Antibody Fv recognition of an HTH arsR-type domain-containing protein

The target was an HTH arsR-type domain-containing protein from Bacillota.

Target sequence: MEVKTDAHKAYMIQKAQLIKAMAHPIRLCVLDELIQNGEKNVSQINDCMGVSQSNLSQHLSKLRDLGIVESTKLGNQIYYRCEREDVIAIVNVIMRGER

Starting Fv, with heavy chain (HC) and light chain (LC) each numbered sequentially: VH: EVQLVESGGGLVQPGGSLRLSCAASGLILKDQIIRWVRQAPGKGLEWVSLIIGERNIQYADSVKGRFIISRHNSKNILYLQMNSLRAEDTAVYFCARSEAGGALGVWGQGTAVTVSA VL: DIQLTQSPSFLSASVGDRVTITCRASQGIEDYLAWYQQKPGRAPKLLIYAASNLQSGVPSRFSGSGSGTVFTLTISSLQPEDFATYYCQQRILYRITFGQGTKLEIK

A model of the two together, with the target as the first chain:
């Protein structure tokens, strides 16, 4: 498909929205947890920044609504995971500098 | 453009060890969800192992404690170290990359492992 | 783990036939299901992802449907190259599972 000015503009907006969604200490910590330590429900996610499960659930819902994480009801629990390669790559770059 | 090529299969005795390799081109393995999948002769597909990032490593119960998945980032090669091999580990081993949404869109051609006295 | 049961396990059909293969999950998996085709001595080939989306390069005679626990793969007019084994696969967690397979043979 030929890239037009409107399509390029929409692409930049989409990428900026991704970065904006990740630019939060809790959400970045949650993404790293799901990437590095596997799929988890809310109670299994490592305590990021000492927040309540209610607060954590709101951040997870935001990431899911933006298509950054996926959630699946398995039995009576909801499990989250991150499968987007662009997100995985960004988190790897950011966290690799901390190694 | 994107390719996965497995190697290192062969004939090995029960209790032996073998290391499989999966060389990748057209993608960066550390940024992907990569899985090993095997298929015993005349049988179906069985997931074996996965690696995501640095530490997210998971194994099927049938191989846990005996197989070790690892990745050499600068060489862009995935490994499967198989120890304490058993006859039931006889299979063709594939590496496969998950695309967005978890479906396996890129597969290697497989490497055959035979565990026999 | 989520069990996937395919039916039938074995299917005999003629060129030109319409065939349907069913995959049943032991619990709801929404649309997180993929279908693969595998010929002897070859790697599996992705046909359908997200229950109903046709993978690029796959002929339009292949279609998928279903959600929740019951899914179908349909081949509308069977061609000689379609005789193969077909697998369903769920992916609602990082760990995945496959159905036992359906072997489609020439009648």
């Amino acid at each position: 498909m030929e890239v037009k000015t409107d399509a390029h503009k929409a692409y930049m907006i989409q990428k900026a929205q991704l970065i904006k969604a990740m630019a939060h200490p809790i959400r970045l910590c949650v993404l790293d947890e799901l990437i590095q330590n596997g799929e988890k429900n809310v109670s299994q996610i490592n305590d990021c920044m000492g927040v309540s499960q209610s607060n954590l659930s709101q951040h997870l819902s935001k990431l899911r609504d933006l298509g950054i994480v996926e959630s699946t009801k398995l039995g009576n629990q909801i499990y989250y995971r991150c499968e987007r390669e662009d997100v995985i790559a960004i988190v790897n770059v950011i966290m690799r500098g901390e190694r | 453009e994107v390719q996965l090529v497995e190697s290192g299969g062969g004939l090995v005795q029960p209790g032996g060890s073998l290391r499989l390799s999966c060389a990748a081109s057209g993608l960066i393995l550390k940024d992907q969800i990569i899985r090993w999948v095997r298929q015993a002769p005349g049988k179906g597909l069985e997931w074996v192992s996965l690696i995501i990032g640095e530490r997210n490593i998971q194994y099927a119960d049938s191989v846990k404690g005996r197989f070790i998945i690892s990745r050499h980032n600068s060489k862009n090669i995935l490994y499967l170290q198989m120890n304490s091999l058993r006859a039931e580990d006889t299979a063709v081993y594939f590496c496969a990359r998950s695309e967005a949404g978890g479906a396996l869109g890129v597969w290697g051609q497989g490497t055959a492992v035979t565990v026999s006295a | 783990d989520i069990q996937l049961t395919q039916s039938p396990s074995f299917l005999s059909a003629s060129v030109g036939d319409r065939v349907t293969i069913t995959c049943r999950a032991s619990q709801g998996i929404e649309d997180y299901l993929a279908w693969y085709q595998q010929k002897p001595g070859r790697a599996p080939k992705l046909l359908i992802y997200a229950a109903s989306n046709l993978q690029s390069g796959v002929p339009s005679r292949f279609s998928g449907s279903g959600s929740g626990t019951v899914f179908t793969l349909t081949i509308s007019s069977l061609q000689p190259e379609d005789f193969a084994t077909y697998y369903c696969q769920q992916r609602i967690l990082y760990r995945i599972t496959f159905g036992q397979g359906t072997k489609l043979e020439i009648k």

All structures and outcomes were computed, so statements about binding describe the predicted quality of an interface that no experiment has tested.

1. HC Q32R + LC Y32W left the modelled interaction essentially unchanged. In CDR-H1, arginine converted a hydrogen bond with target E85 into a salt bridge and lay against that residue. In CDR-L1, tyrosine had only grazed target E70, S71, T72 and R81, whereas the larger tryptophan rested on E70. Both contacts looked chemically reasonable, yet together they brought no net gain, and the starting Fv remained the working design.

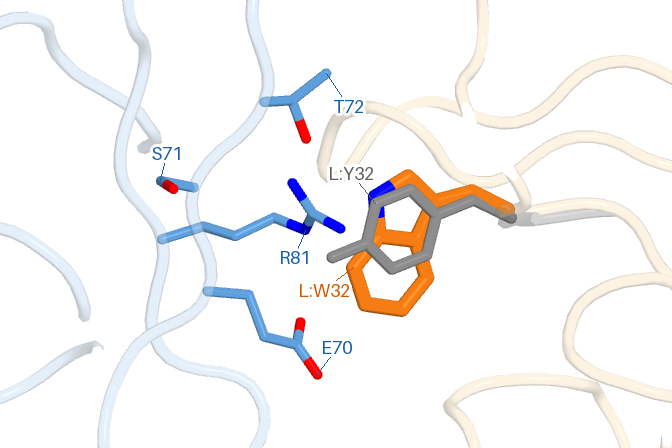
LC Y32W beside target E70, S71, T72 and R81, with the old side chain in gray, the new one in orange and the target residues in blue. Here and below, any dashes link polar atoms that lie close in one sampled model; only those that persist from model to model count as bonds in the text.

2. LC Y94S was predicted to boost binding. The CDR-L3 tyrosine had lain across target G38, E39, R81, C82 and E83 and hydrogen-bonded to the backbone of L34 and C82. Serine exchanged this broad footprint for hydrogen bonds to target E39 through both backbone and side chain. Nearby, LC E30 reached the backbone of target K73, LC Y32 settled on target T72, and LC R91 traded a backbone hydrogen bond with target R81 for packing, while HC Q58 lost its bond to target E39. A small hydroxyl side chain probably suited that carboxylate and let the LC loops sit better against the target's strands. The mutant became the working design.

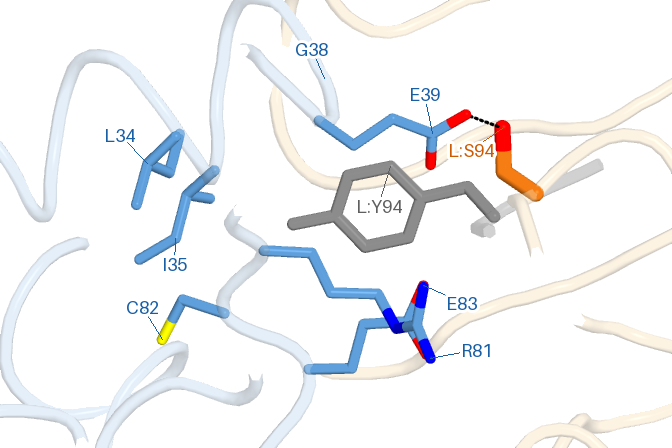
LC Y94S with target L34, G38, E39, R81, C82 and E83.

3. HC R55S + LC L93Y underperformed severely in silico. HC R55, in CDR-H2, had lain against target Q36 and made a backbone hydrogen bond to it, while LC L93 had nestled among target E39, L74 and Y79. The mutant could not be placed reliably on the target, so its new contacts were unknown. Serine may have offered too little surface, or tyrosine too much bulk, but the effects could not be separated. Neither mutation was kept.

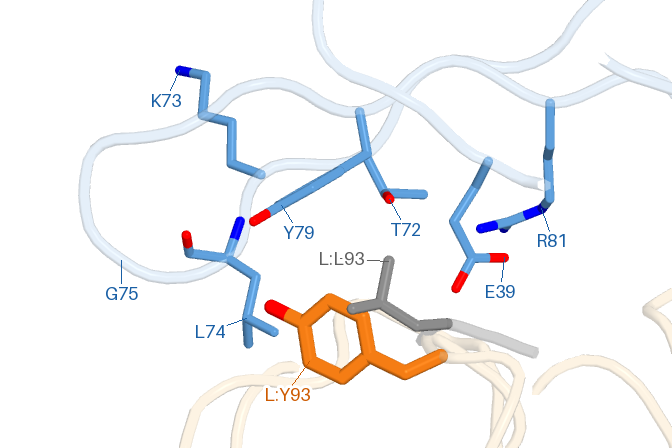
LC L93Y overlaid on the earlier pose, near target E39, T72, L74, Y79 and R81.

4. For HC K30L + LC R91A, the predicted effect was negative. LC R91, in CDR-L3, had formed salt bridges with target E70 and E83 and lain against target R81 despite their like charges. The Fv now adopted a different pose, in which alanine merely brushed target E85. HC L30 found no lasting partner, whereas the lysine had made a backbone hydrogen bond to target N92. Removal of the salt bridges was a plausible cause, although a double mutant could not establish it. The working design stayed as it was.

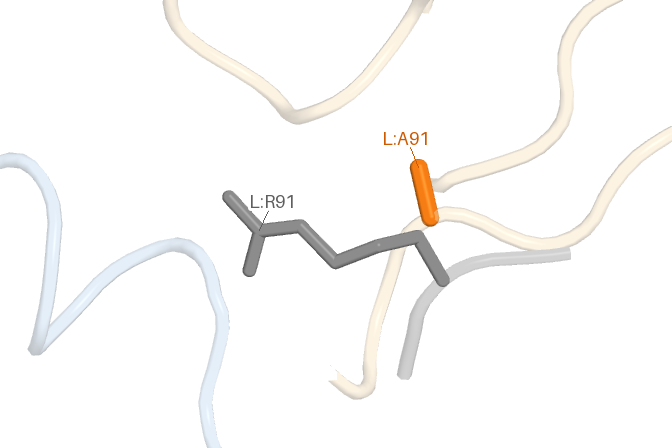
LC R91A in an overlay of the old and new binders, with no target residue close enough to draw.

5. With LC S94N, the modelled interaction got weaker. Asparagine retained the backbone hydrogen bond to target E39, but its side chain only leaned on the glutamate to which serine had hydrogen-bonded. LC R91 also lost its salt bridge with target E70, while LC Q27 gained contact with target L74. Of tyrosine, serine and asparagine, only serine made the side-chain bond to E39, suggesting that length and geometry mattered as well as polarity. Serine was retained.

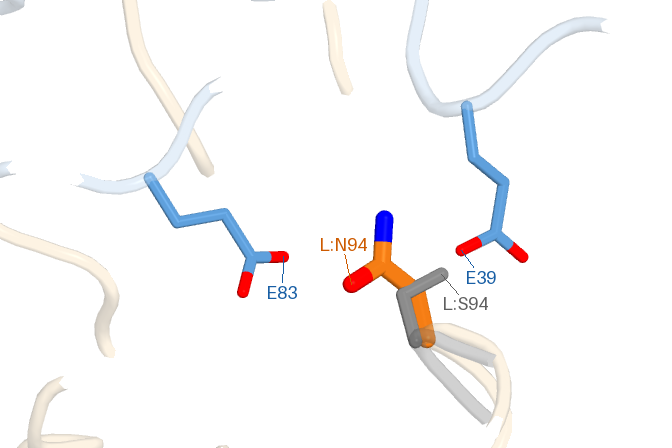
LC S94N next to target E39 and E83.

6. LC I92K was predicted to be damaging. This CDR-L3 isoleucine had made backbone hydrogen bonds to target T72 and R81 while its side chain covered T72 and L74. With lysine, the Fv shifted to another pose, where the new residue shared a backbone hydrogen bond with target E85 and pressed against the likewise positive target R84. A flexible, charged side chain was presumably a poor match for the nonpolar surface that isoleucine had occupied. The mutation was dropped.

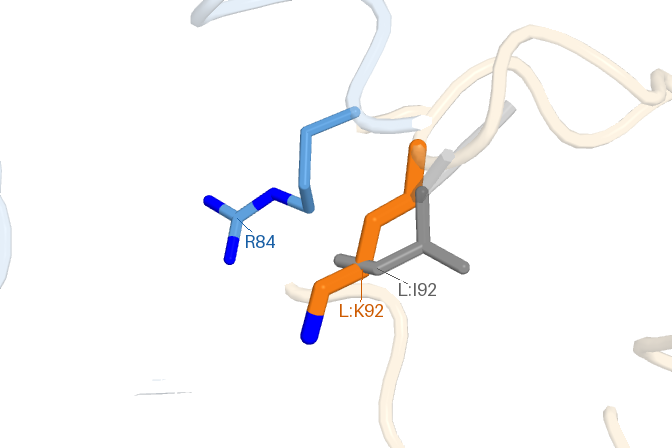
LC I92K in an overlay of the old and new binders, with target R84.

7. LC R91D was predicted to diminish binding sharply. The arginine had paired with target E70 and E83, and no dependable pose emerged for its replacement. In the earlier arrangement, aspartate would have brought a negative charge toward both glutamates, and any attraction to target R81 apparently failed to compensate. The working design kept its arginine.

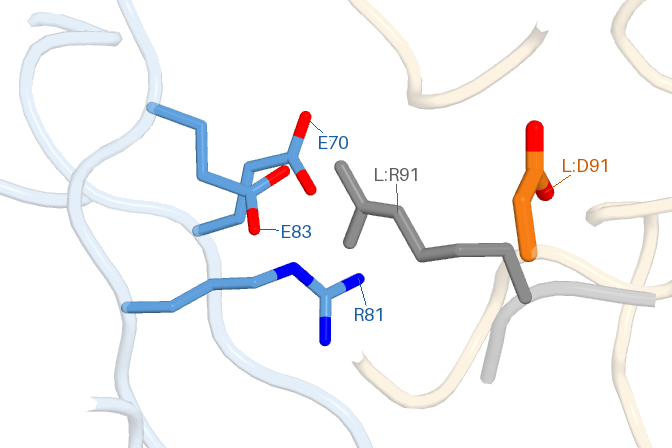
LC R91D overlaid on the earlier pose, with target E70, R81 and E83.

8. HC R55H + HC N56R + LC Y32M had a strongly negative predicted effect. HC R55 and N56 had held target Q36 through packing and backbone hydrogen bonds, and HC N56 had also bonded to the backbone of target I35. LC Y32 had rested on target T72. The mutant's placement was too uncertain for new contacts to be read. A long arginine may have disrupted the close fit of asparagine at the end of the target helix, but any of the mutations could have contributed, and all were discarded.

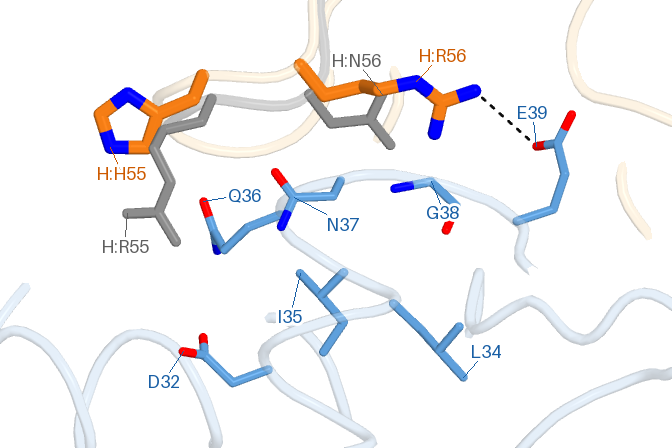
HC R55H + HC N56R beside target L34, I35, Q36, N37, G38 and E39.

9. LC Y32W, this time alone, outperformed the working design in silico. Tyrosine had contacted target T72, and the broader indole ring extended that packing to target E70. LC R91 lost its salt bridge with E70, which suggested that this pairing was dispensable. The same tryptophan had brought no gain in the first mutant, where HC Q32R accompanied it and LC Y94 was still present, so its value appeared to depend on context. It was carried forward.

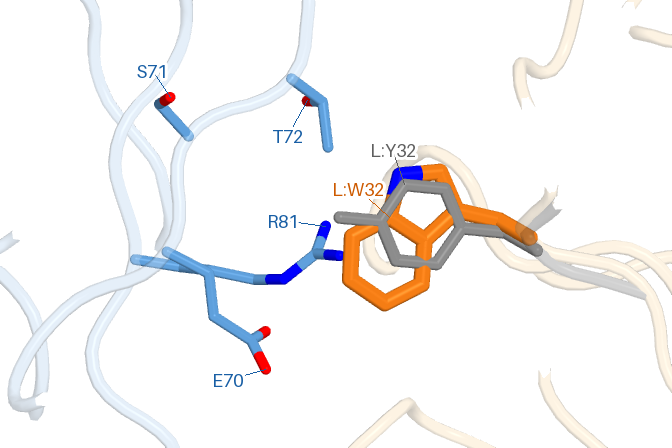
LC Y32W with target E70, S71, T72 and R81.

10. HC D31N + HC S98Q made the modelled interaction stronger. In CDR-H1, asparagine shed the aspartate's charge while preserving its packing on target A89 and its hydrogen bond to target N92. In CDR-H3, serine had lacked a stable partner, but the longer glutamine hydrogen-bonded to target E83. HC I33 meanwhile lost contact with target I88. The new bond and the removal of a negative charge near an acidic surface were both credible explanations, and neither was tested alone. Both mutations entered the working design.

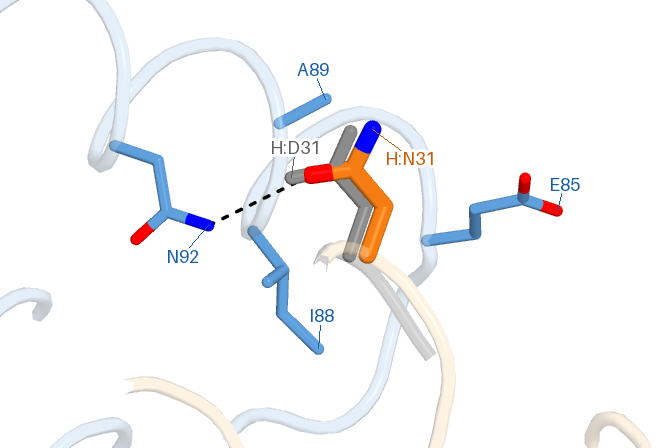
HC D31N among target E85, I88, A89 and N92.

11. HC G101R was predicted to be tolerated, without benefit. Neither glycine nor arginine engaged the target consistently from this CDR-H3 position, although HC I52 gained contact with target E83. An added positive charge seemed to accomplish little without a partner, and glycine stayed.

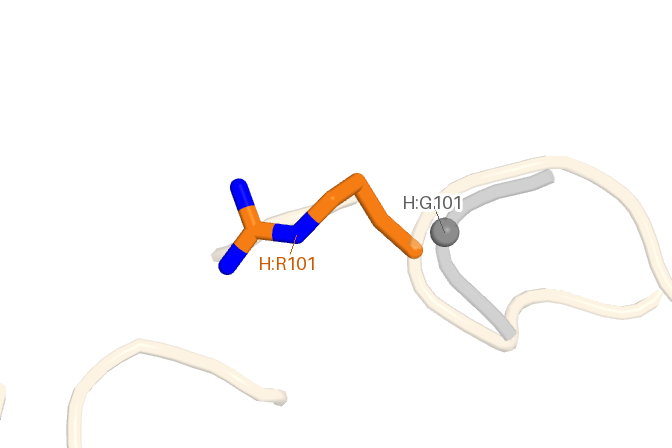
HC G101R, with no target residue close enough to draw.

12. With LC L93D, the modelled interaction became far weaker. Leucine had fitted against target E39, L74 and Y79, and the aspartate mutant yielded no trustworthy pose. A carboxylate here would have sacrificed hydrophobic packing and faced the like charge of E39. Together with the earlier tyrosine-containing mutant, this was consistent with a preference for a medium-sized aliphatic side chain. Leucine was retained.

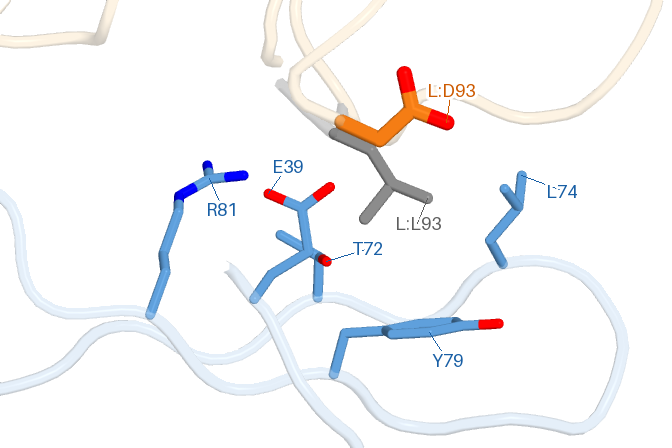
LC L93D overlaid on the earlier pose, near target E39, T72, L74, Y79 and R81.

13. LC R91D, repeated in the updated working design, again underperformed by a wide margin in silico. By now arginine had no salt bridge with target E70, but it still paired with target E83 and lay along target R81. Once more the aspartate mutant could not be positioned with confidence. Loss of the E70 pairing therefore could not be the whole explanation, and charge reversal beside E83 or lost packing seemed more likely. The mutation was rejected.

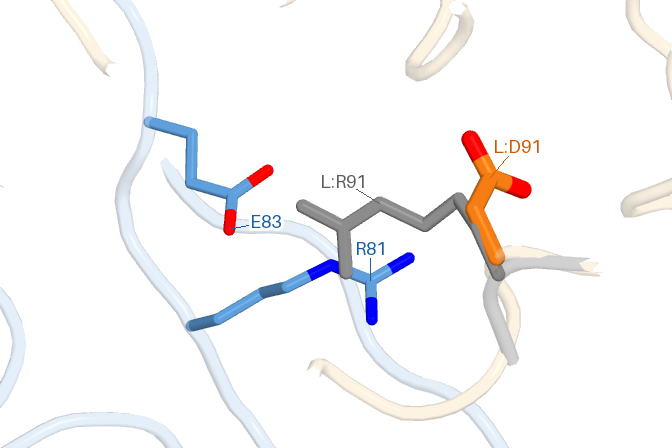
LC R91D overlaid on the earlier pose, with target R81 and E83.

14. LC E30Q + LC I92L was predicted to diminish binding. Glutamate had hydrogen-bonded to the backbone of target K73, whereas glutamine only skimmed T72 and K73. Leucine preserved isoleucine's backbone bonds to target T72 and R81 and its packing on T72. Its neighbours loosened, however: LC W32 came away from target T72 and R81, and LC L93 from target L74, although HC I33 regained target I88. Altered branching at LC position 92 may have disturbed the surrounding fit, but that change was not isolated. Neither mutation was adopted from this mutant.

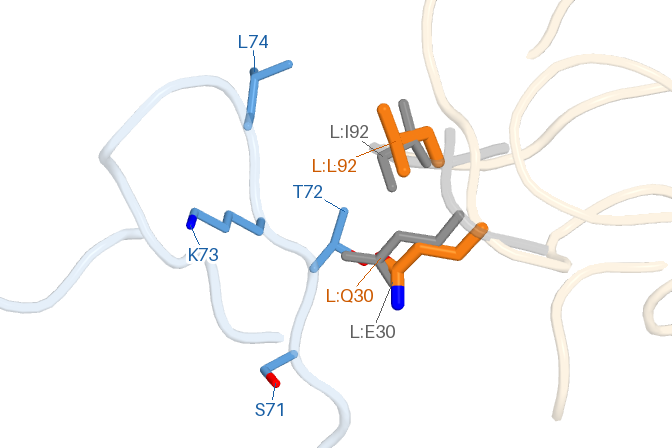
LC E30Q + LC I92L along target S71, T72, K73 and L74.

15. HC K30L + HC Q32S + LC E30Q was predicted to be advantageous. HC K30, which by then formed a salt bridge with target E98, gave way to a leucine that lay against target N92 and made a backbone hydrogen bond to it. HC S32 scarcely reached target E85, which the glutamine had touched and hydrogen-bonded, but HC R97 gained a salt bridge with E85 and HC I33 returned to target I88. The smaller serine may have made room for these contacts, though no single mutation could be credited. LC Q30 kept the bond to the target K73 backbone. All three mutations joined the working design, and the presence of HC K30L and LC E30Q here pointed toward LC R91A and LC I92L as the likelier liabilities in mutants 4 and 14.

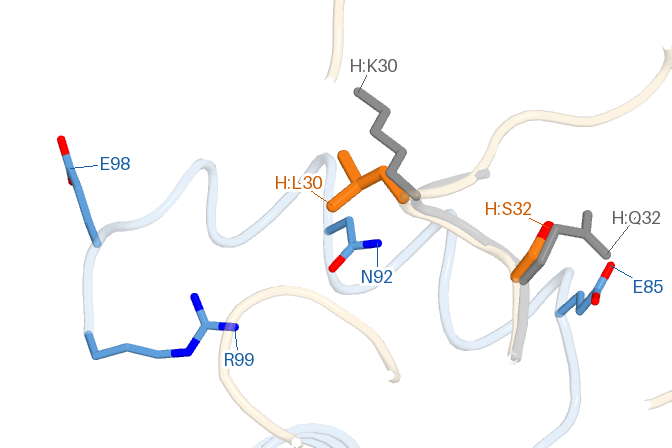
HC K30L + HC Q32S with target E85, N92, E98 and R99.

16. The predicted effect of HC E54Y was neutral. Tyrosine maintained this CDR-H2 position's backbone hydrogen bond to target Q36 and added packing against target Q36, N92, R96 and G97. Across the interface, LC Q27 and LC I92 both lost contact with target L74. Gains on one chain may have been offset by losses on the other, and the working design kept glutamate.

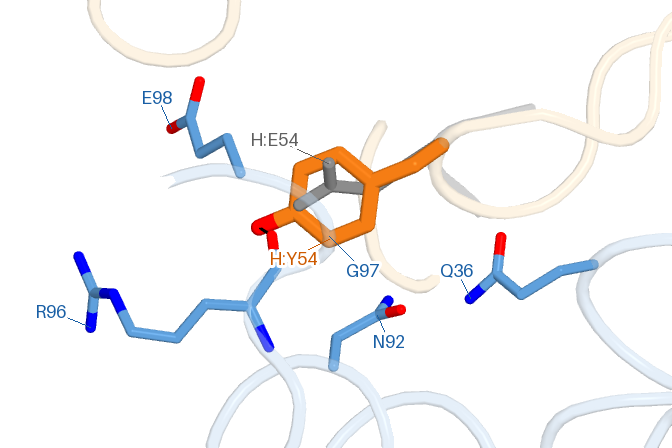
HC E54Y near target Q36, N92, R96, G97 and E98.

17. HC G101K performed about as well as the working design in silico. Like glycine and arginine before it, lysine made no persistent contact with the target, while LC I92 lost its packing on target L74. The position appeared to contribute little to recognition, and the mutation was not kept.

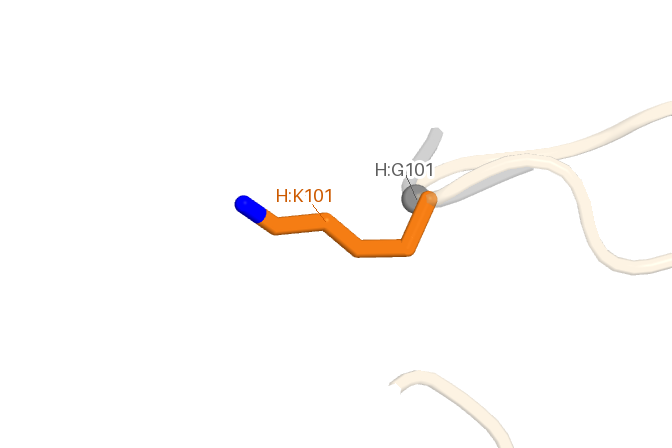
HC G101K, with no target residue within drawing distance.

The best design overall was mutant 15, which carried HC K30L + D31N + Q32S + S98Q and LC E30Q + Y32W + Y94S. It far outperformed the starting Fv in silico, and its interface was predicted with confidence.

Final sequence: VH: EVQLVESGGGLVQPGGSLRLSCAASGLILLNSIIRWVRQAPGKGLEWVSLIIGERNIQYADSVKGRFIISRHNSKNILYLQMNSLRAEDTAVYFCARQEAGGALGVWGQGTAVTVSA VL: DIQLTQSPSFLSASVGDRVTITCRASQGIQDWLAWYQQKPGRAPKLLIYAASNLQSGVPSRFSGSGSGTVFTLTISSLQPEDFATYYCQQRILSRITFGQGTKLEIK

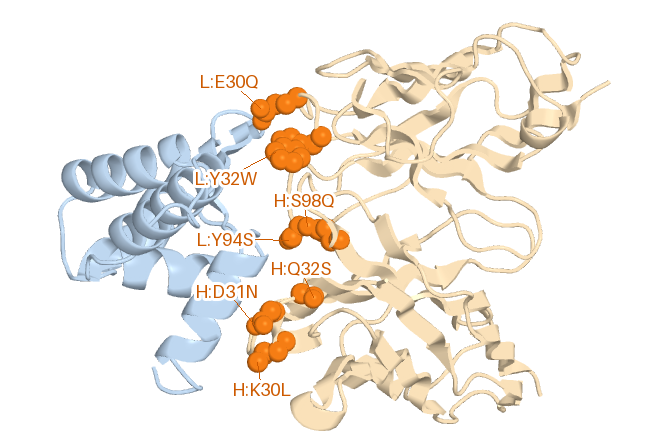
The whole final complex, with the target in pale blue, the binder in pale orange and the side chains that differ from the start as orange spheres.

The predictions favored a binder whose CDR-L3 fitted closely against the target's strands and adjoining loops. This meant arginine at LC 91 for target E83, a branched isoleucine at LC 92 for target T72 and L74, leucine at LC 93 for target L74 and Y79, and a small hydroxyl side chain at LC 94 for target E39. Alongside them, a broad aromatic ring at LC 32 covered target E70, T72 and R81.

On the HC, the favored arrangement kept R55 and N56 against target I35 and Q36, and set L30, N31 and I33 along the target helix bearing I88, A89 and N92. A positive HC R97 and a polar HC Q98 met target E85 and E83, respectively, with a small residue at HC 32. These HC preferences were less certain because they rested on combined mutations or on contacts alone.

The predictions disfavored acidic residues at LC 91 and 93, lysine at LC 92, and tyrosine or asparagine at LC 94, as well as the combinations that altered HC R55 or N56. Positive charge at HC 101 and extra aromatic surface at HC 54 were tolerated but brought no predicted gain in binding.